A protein surface that mixes exposed aromatic rings with charged side chains and free backbone groups poses a double problem for a binder. The rings need to be covered, while any polar group that loses its water in the process needs a new partner. A HEAT repeat domain-containing protein from Nostocaceae presented such a surface to a 68-residue minibinder with two helices. All structures and effects on binding described here were computed, and none was measured.

Target sequence: MNARVQQLIQISTYRSLTSQEEKVILDYLKSIPEVAVYEIIKSMVEQKSLVTIVIAKKVLHKKDYVTKMFSYGVLESNAQSIKLWLDFAIPKLGFKSVVKLIEDLNNDSNRLIEKAVYWLPLFISENENRSWNLLEKLREKVKCSPI

Starting binder: SLLRRAYRILFKIYAIAEAAIKKELNEEVAKAKDDEESKEIYEKYDDILDDLAYALFAARDIAPELLS

Folding the sequences together gives this model.
């Protein structure tokens, strides 16, 4: 891996990157096989790089890698970050597929459905009734969190 | 529907609050003396943004009851 790219990834664990700095990483990642891109993005998730999801959106395209990255990243996320992983995955996989992934990943420990149902309306067009019905079915699987 | 419109209003309020918090984050990061202080500021504001997300969730839970 290019030494400048390694340095920028390390810097991104401490601060956001400029557009020029991001471009250096993007140009490199677009020049290598997507399997290698996936491993680098996964390492960036593990290092808690601040630019991980922004970079992933631009360089991961094959549905298998998008699925794996969403599944890994969303389970490492707080409530705010779940929105970002949904924004990464839904345009690439479709709303129905991501709802299915959320159902499959959900368990008593991570309580993923409870958090995701609050964000999912953001990704549904007002007249897209199939997606609204999928959301309602997903909500029926969990009690709304009391506050 | 009225409920769907209420959700959009809540997302807009969330987005305004998020933008204000991120503006404050950027101002604080600009004053950071080194990388370690910058990281601490990002971690602090990540927690604040997470709290904002939970506040939105609370408002979303209340909205159906108020509208029914």
């Amino acid at each position: 891996m290019n030494a400048r790219v390694q340095q920028l990834i390390q810097i991104s664990t401490y601060r956001s990157l400029t557009s020029q700095e991001e471009k250096v990483i993007l140009d490199y990642l677009k020049s290598i096989p997507e399997v290698a891109v996936y491993e680098i993005i996964k390492s960036m998730v593990e290092q808690k790089s601040l630019v991980t999801i922004v970079i992933a959106k631009k360089v991961l395209h094959k549905k298998d890698y998008v699925t794996k990255m969403f599944s890994y990243g969303v389970l490492e996320s707080n409530a705010q970050s779940i929105k970002l992983w949904l924004d990464f995955a839904i345009p690439k996989l479709g709303f129905k597929s991501v709802v299915k992934l959320i159902e499959d990943l959900n368990n008593d420990s991570n309580r993923l459905i409870e958090k995701a149902v609050y964000w999912l309306p953001l990704f549904i067009s007002e007249n897209e009734n199939r997606s609204w019905n999928l959301l309602e079915k997903l909500r029926e699987k969990v009690k709304c969190s009391p506050i | 529907s009225l409920l769907r419109r209420a959700y959009r209003i809540l997302f807009k309020i969330y987005a305004i609050a998020e933008a204000a918090i991120k503006k404050e984050l950027n101002e604080e990061v600009a004053k950071a003396k080194d990388d370690e202080e910058s990281k601490e500021i990002y971690e602090k504001y990540d927690d604040i943004l997470d709290d904002l997300a939970y506040a939105l969730f609370a408002a979303r839970d209340i909205a159906p009851e108020l509208l029914s």

The first variant carried R8K, in helix 1, where the binder's Arg8 lay against the target's Glu126 and formed a salt bridge with it. Predicted affinity was essentially unchanged, and the starting design remained the running best. Lys8 kept the positive charge but made no lasting contact, which suggested that this ion pair contributed little.

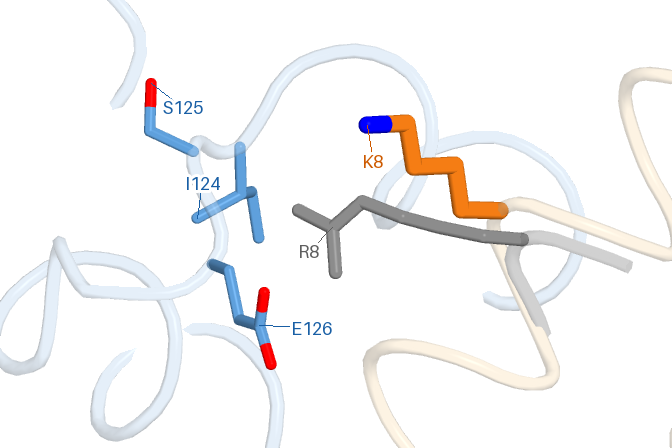
R8K is shown with the old side chain in gray, the new one in orange, and the target's Ile124, Ser125 and Glu126 in blue. Throughout, dashed lines are the polar contacts of just the one model drawn; the text counts only contacts that most of the models share.

F57V and D61N were made together in helix 2. The binder's Phe57 had rested on the target's Ala79, Tyr118 and Trp119, while its Asp61 touched and hydrogen-bonded to Tyr118. The variant ranked far lower. It could not be placed reliably on the target, so its contacts were unknown. Loss of the large ring or a weaker hydrogen bond from the neutral amide could each have contributed.

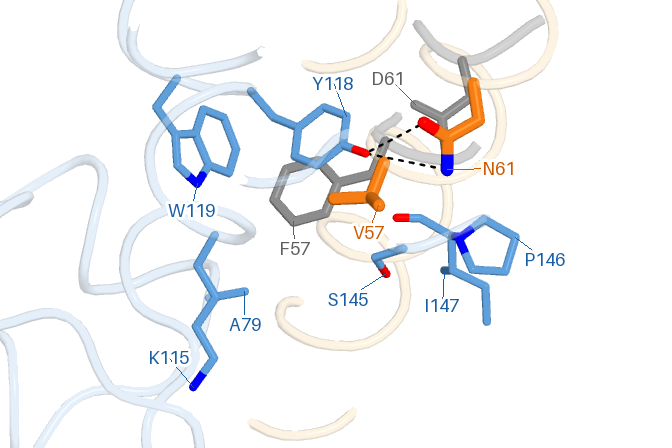
F57V and D61N are shown with target residues including Ala79, Lys115, Tyr118 and Trp119.

D35Y and D46S replaced two carboxylates of helix 2: Asp35, which lay against the target's Tyr14, and Asp46, which hydrogen-bonded to the target's Asn78. This pair was computed to be strongly unfavorable. No trustworthy binding geometry emerged, and this variant alone could not divide the loss between the edits.

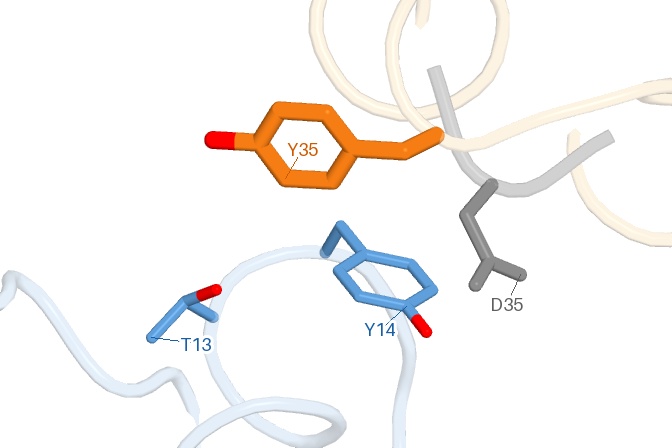
D35Y is shown beside the target's Thr13 and Tyr14.

A59Q lengthened a helix 2 residue that had no stable contact with the target. The result was a poorer predicted binder. Gln59 found no partner either, but the binder's Ala53 drew away from the target's Ala79 and Gln80, and its Arg60 lost a hydrogen bond to the backbone of the target's Tyr118. The larger side chain probably acted indirectly, by altering how the helix was seated.

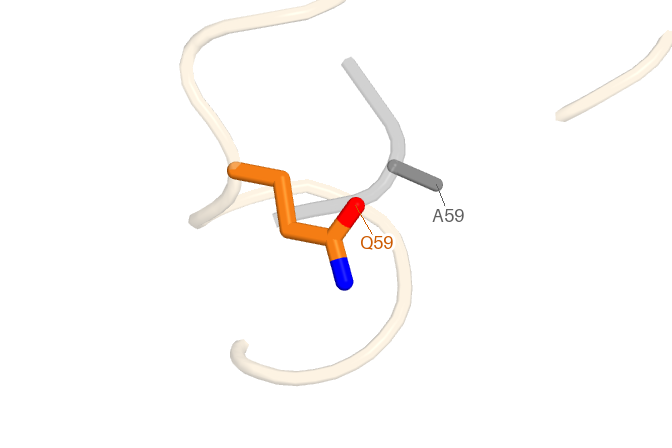
A59Q is shown with the old binder laid onto the new pose and no target residue near enough to draw.

Y14N put a small amide in place of the binder's Tyr14, a helix 1 ring that leaned on the target's Trp119. Predicted affinity was much lower. Asn14 only grazed the target's Lys83 and Trp119. The binder's Glu18 gained a hydrogen bond to the target's Gln80, but Ala53 lost touch with that residue and Arg60 again lost its backbone hydrogen bond. Asparagine was likely too small and polar to cover the indole.

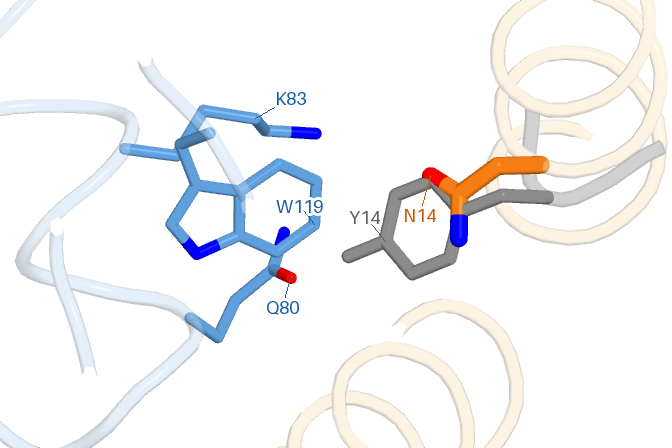
Y14N is shown with the target's Gln80, Lys83 and Trp119.

The next variant combined Y14N with F11W. Both original binder rings touched the target's Trp119, and Phe11 also reached Pro121 and Leu122. It ranked far below the running best, with no dependable model of the complex. Since Y14N was already very costly alone, the result said little about tryptophan at position 11.

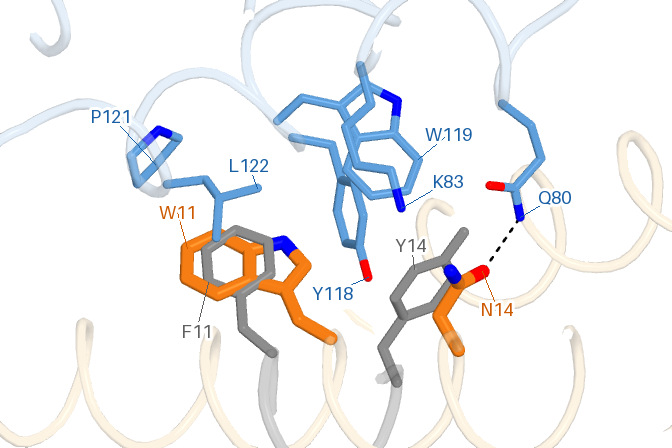
F11W and Y14N are shown with target residues including Lys83, Trp119, Pro121 and Leu122.

D35Y was then made alone, changing the binder aspartate that lay against the target's Tyr14. It gave a much poorer predicted binder, so this edit could have accounted for the earlier loss without D46S. Tyr35 still touched the same target ring, while the salt bridge from the binder's Glu18 to the target's Lys83 disappeared. These contacts did not readily explain so large a fall.

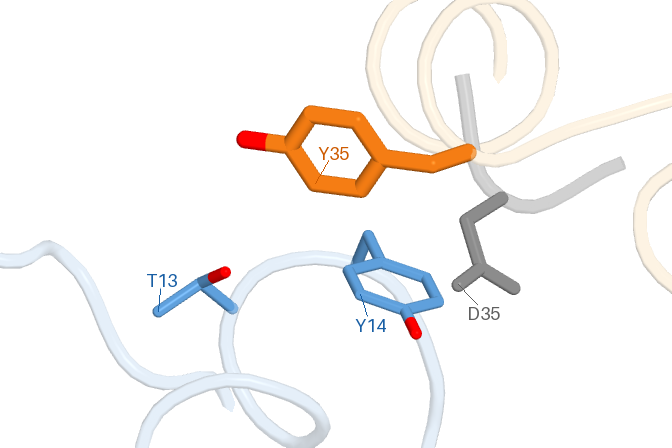
The single edit D35Y is shown with the target's Thr13 and Tyr14.

L2E introduced a negative charge near the binder's amino terminus, where Leu2 had no regular partner on the target. The variant ranked about level with the running best and was not kept. Glu2 also stayed out of the interface. The salt bridge from the binder's Arg8 to the target's Glu126 was lost, a second sign that it was dispensable.

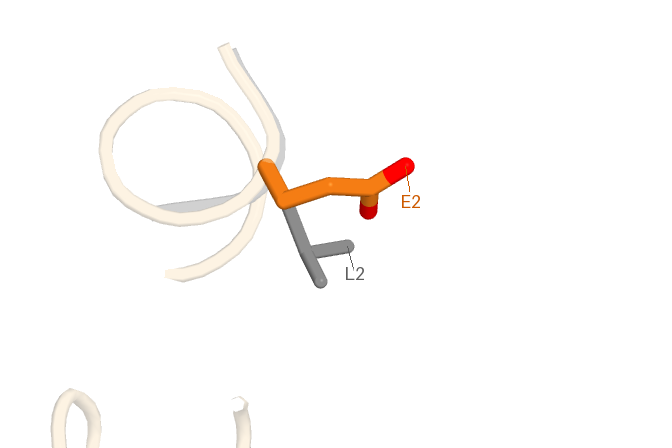
L2E is shown with no target residue close enough to draw.

Y14H offered the target's Trp119 a smaller, more polar ring in place of the binder's Tyr14. Predicted affinity was lower. His14 touched both Trp119 and Tyr118 of the target and hydrogen-bonded to the latter. Around it, the binder's Phe11 and Leu56 gained contact with Tyr118, and its Phe57 with Lys115, but Ala53 and Leu56 left Trp119, and Ala53 also left Gln80. The new contacts apparently did not repay the poorer coverage of the indole.

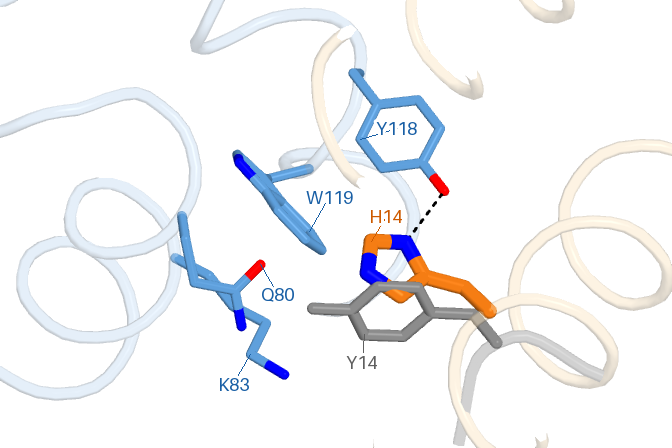
Y14H is shown with the target's Gln80, Lys83, Tyr118 and Trp119.

R4G removed a helix 1 side chain that lay on the target's Trp132 and hydrogen-bonded to its Asn129 and the backbone of its Glu126. The edit was computed to be unfavorable. Gly4 held none of these contacts, and the flexibility of glycine may also have loosened the start of the helix.

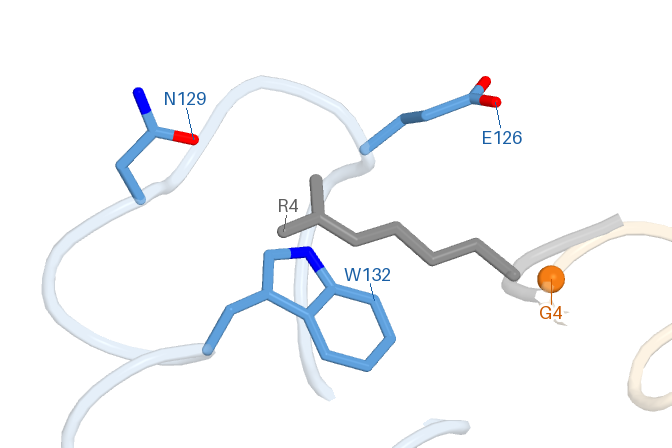
R4G is shown with the target's Glu126, Asn129 and Trp132.

P64S changed a proline late in helix 2 that made no persistent contact with the target. The variant ranked higher and became the running best. Ser64 had no target partner either, so contacts did not explain the gain. Proline lacks the backbone NH needed for helical hydrogen bonding, and replacing it may have steadied this end of the helix.

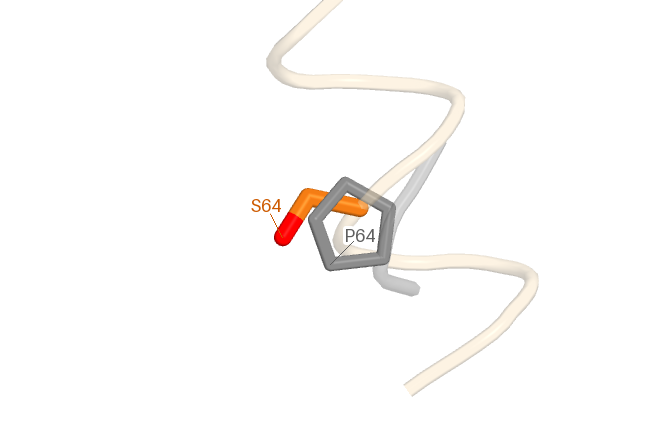
P64S is shown with no target residue within drawing distance.

R60Y was made on that new background. The binder's Arg60 had touched the target's Tyr118 and hydrogen-bonded to its backbone, while sitting near the target's positively charged Arg139. Predicted affinity was higher, and the edit was carried forward. Tyr60 stayed against Tyr118 without the hydrogen bond. Relief of the repulsion between like charges, with the packing preserved, was a plausible reason.

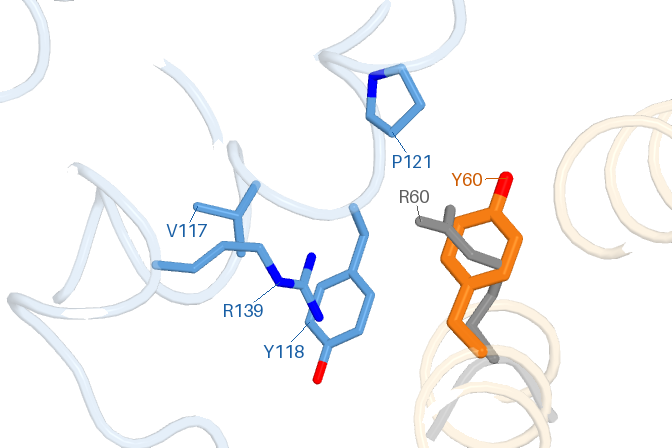
R60Y is shown with the target's Val117, Tyr118, Pro121 and Arg139.

E18Q and Y60M came together, altering the binder's Glu18, which formed a salt bridge with the target's Lys83, and its Tyr60, which lay on the target's Tyr118. This was a better predicted binder, and both edits joined the running best. Gln18 had no lasting contact, Met60 kept the packing on Tyr118, and the binder's Arg4 recovered its hydrogen bond to the target's Asn129. Flexible, uncharged methionine may have fitted the ring well, but neither edit could be credited separately.

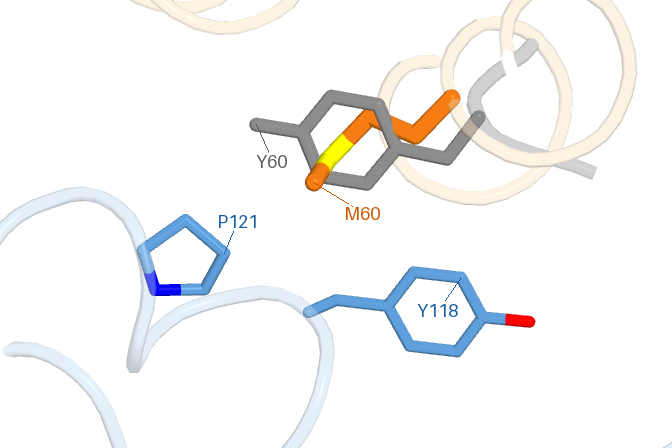
Y60M is shown with the target's Tyr118 and Pro121.

S38D and F57I altered widely separated parts of helix 2. Ser38 had hydrogen-bonded to the backbone of the target's Tyr14, and Phe57 had spanned the target's Ala79, Tyr118 and Trp119. The variant ranked far lower. Asp38 lost the hydrogen bond and lay against the target's Arg15, while Ile57 reached only Tyr118. The binder's Tyr7 gained contact with the target's Trp132, but its Tyr42 left the target's Tyr14 and its Ser1 lost a backbone hydrogen bond to Glu126. Either edit could have been responsible, since a carboxylate cannot donate a hydrogen bond as a hydroxyl can, and isoleucine lacks a broad, flat face.

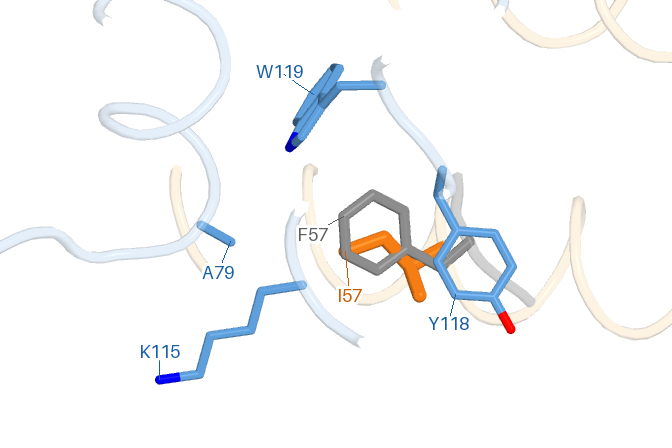
F57I is shown with the target's Ala79, Lys115, Tyr118 and Trp119.

R4P replaced the binder arginine that touched the target's Trp132 and hydrogen-bonded to Glu126 and Asn129. Predicted affinity hardly moved, and the running best kept Arg4. Pro4 retained the contact with Trp132, although both hydrogen bonds vanished, as did the one from the binder's Ser1. The contrast with glycine, tested on an earlier background, suggested that covering Trp132 or restraining the backbone mattered more than these polar bonds.

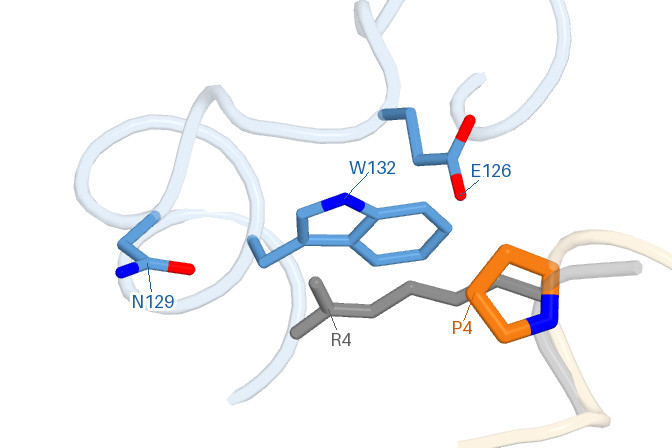
R4P is shown with the target's Glu126, Asn129 and Trp132.

Y14W enlarged the binder's Tyr14, which by then rested on both Lys83 and Trp119 of the target. The variant ranked about the same and was not carried forward. Trp14 kept both contacts. Taken with asparagine and histidine, this implied that the position called for a large aromatic surface, with no particular need for the tyrosine hydroxyl.

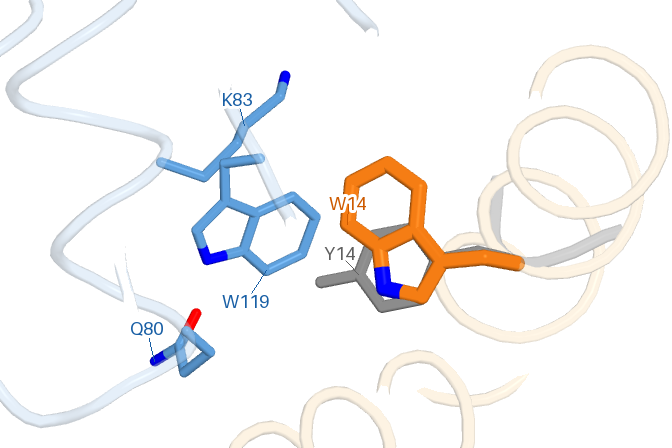
Y14W is shown with the target's Gln80, Lys83 and Trp119.

D50K reversed the charge of the binder's Asp50, which sat in the middle of helix 2, touching the target's Asn78 and hydrogen-bonding to the backbone of its Ala79 and Gln80. The edit was computed to be highly unfavorable. The binder adopted a different pose, with Lys50 against the target's Tyr118 and Trp119. The carboxylate had probably capped exposed NH groups at the start of a target helix, a role that lysine's ammonium group could not fill.

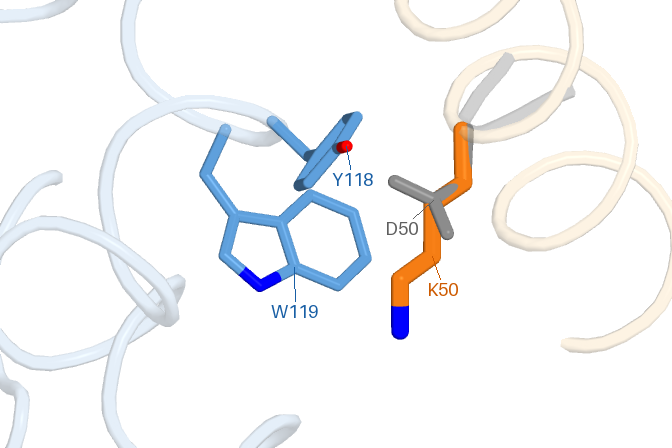
D50K is shown with the target's Tyr118 and Trp119, the old binder having been laid onto the new pose.

The best design overall carried E18Q, R60M and P64S relative to the start. It ranked far higher than the starting binder, and its interface was predicted with confidence.

Final binder: SLLRRAYRILFKIYAIAQAAIKKELNEEVAKAKDDEESKEIYEKYDDILDDLAYALFAAMDIASELLS

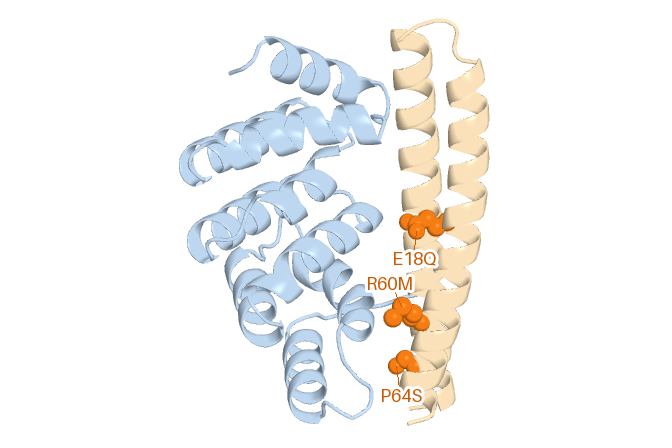
The whole final complex is shown with the target in pale blue, the binder in pale orange, and the side chains that differ from the start as orange spheres.

The predictions favored a binder that covered the target's Tyr118, Trp119 and Pro121 with nonpolar surface, supplied here by Tyr7, Phe11, Tyr14, Ala53, Leu56, Phe57 and Met60. Binder position 14 did best with tyrosine or tryptophan, and position 60, near the target's Arg139, with an uncharged side chain able to lie on Tyr118. Phenylalanine at 57 looked worth keeping, although it was only replaced alongside other edits. At position 4, either arginine or proline served to cover the target's Trp132.

Among polar groups, the predictions favored aspartate at binder position 50, facing the backbone of the target's Ala79 and Gln80, and at 35, beside the target's Tyr14. The binder's Ser38, Tyr42, Asp46 and Asp61 added hydrogen bonds whose individual worth was untested, whereas the salt bridges from positions 8 and 18 appeared expendable. Away from the interface, serine was preferred to proline at 64. The binder residues to avoid, by these predictions, were a small polar side chain at 14, lysine at 50, tyrosine at 35, arginine at 60, glutamine at 59 and glycine at 4.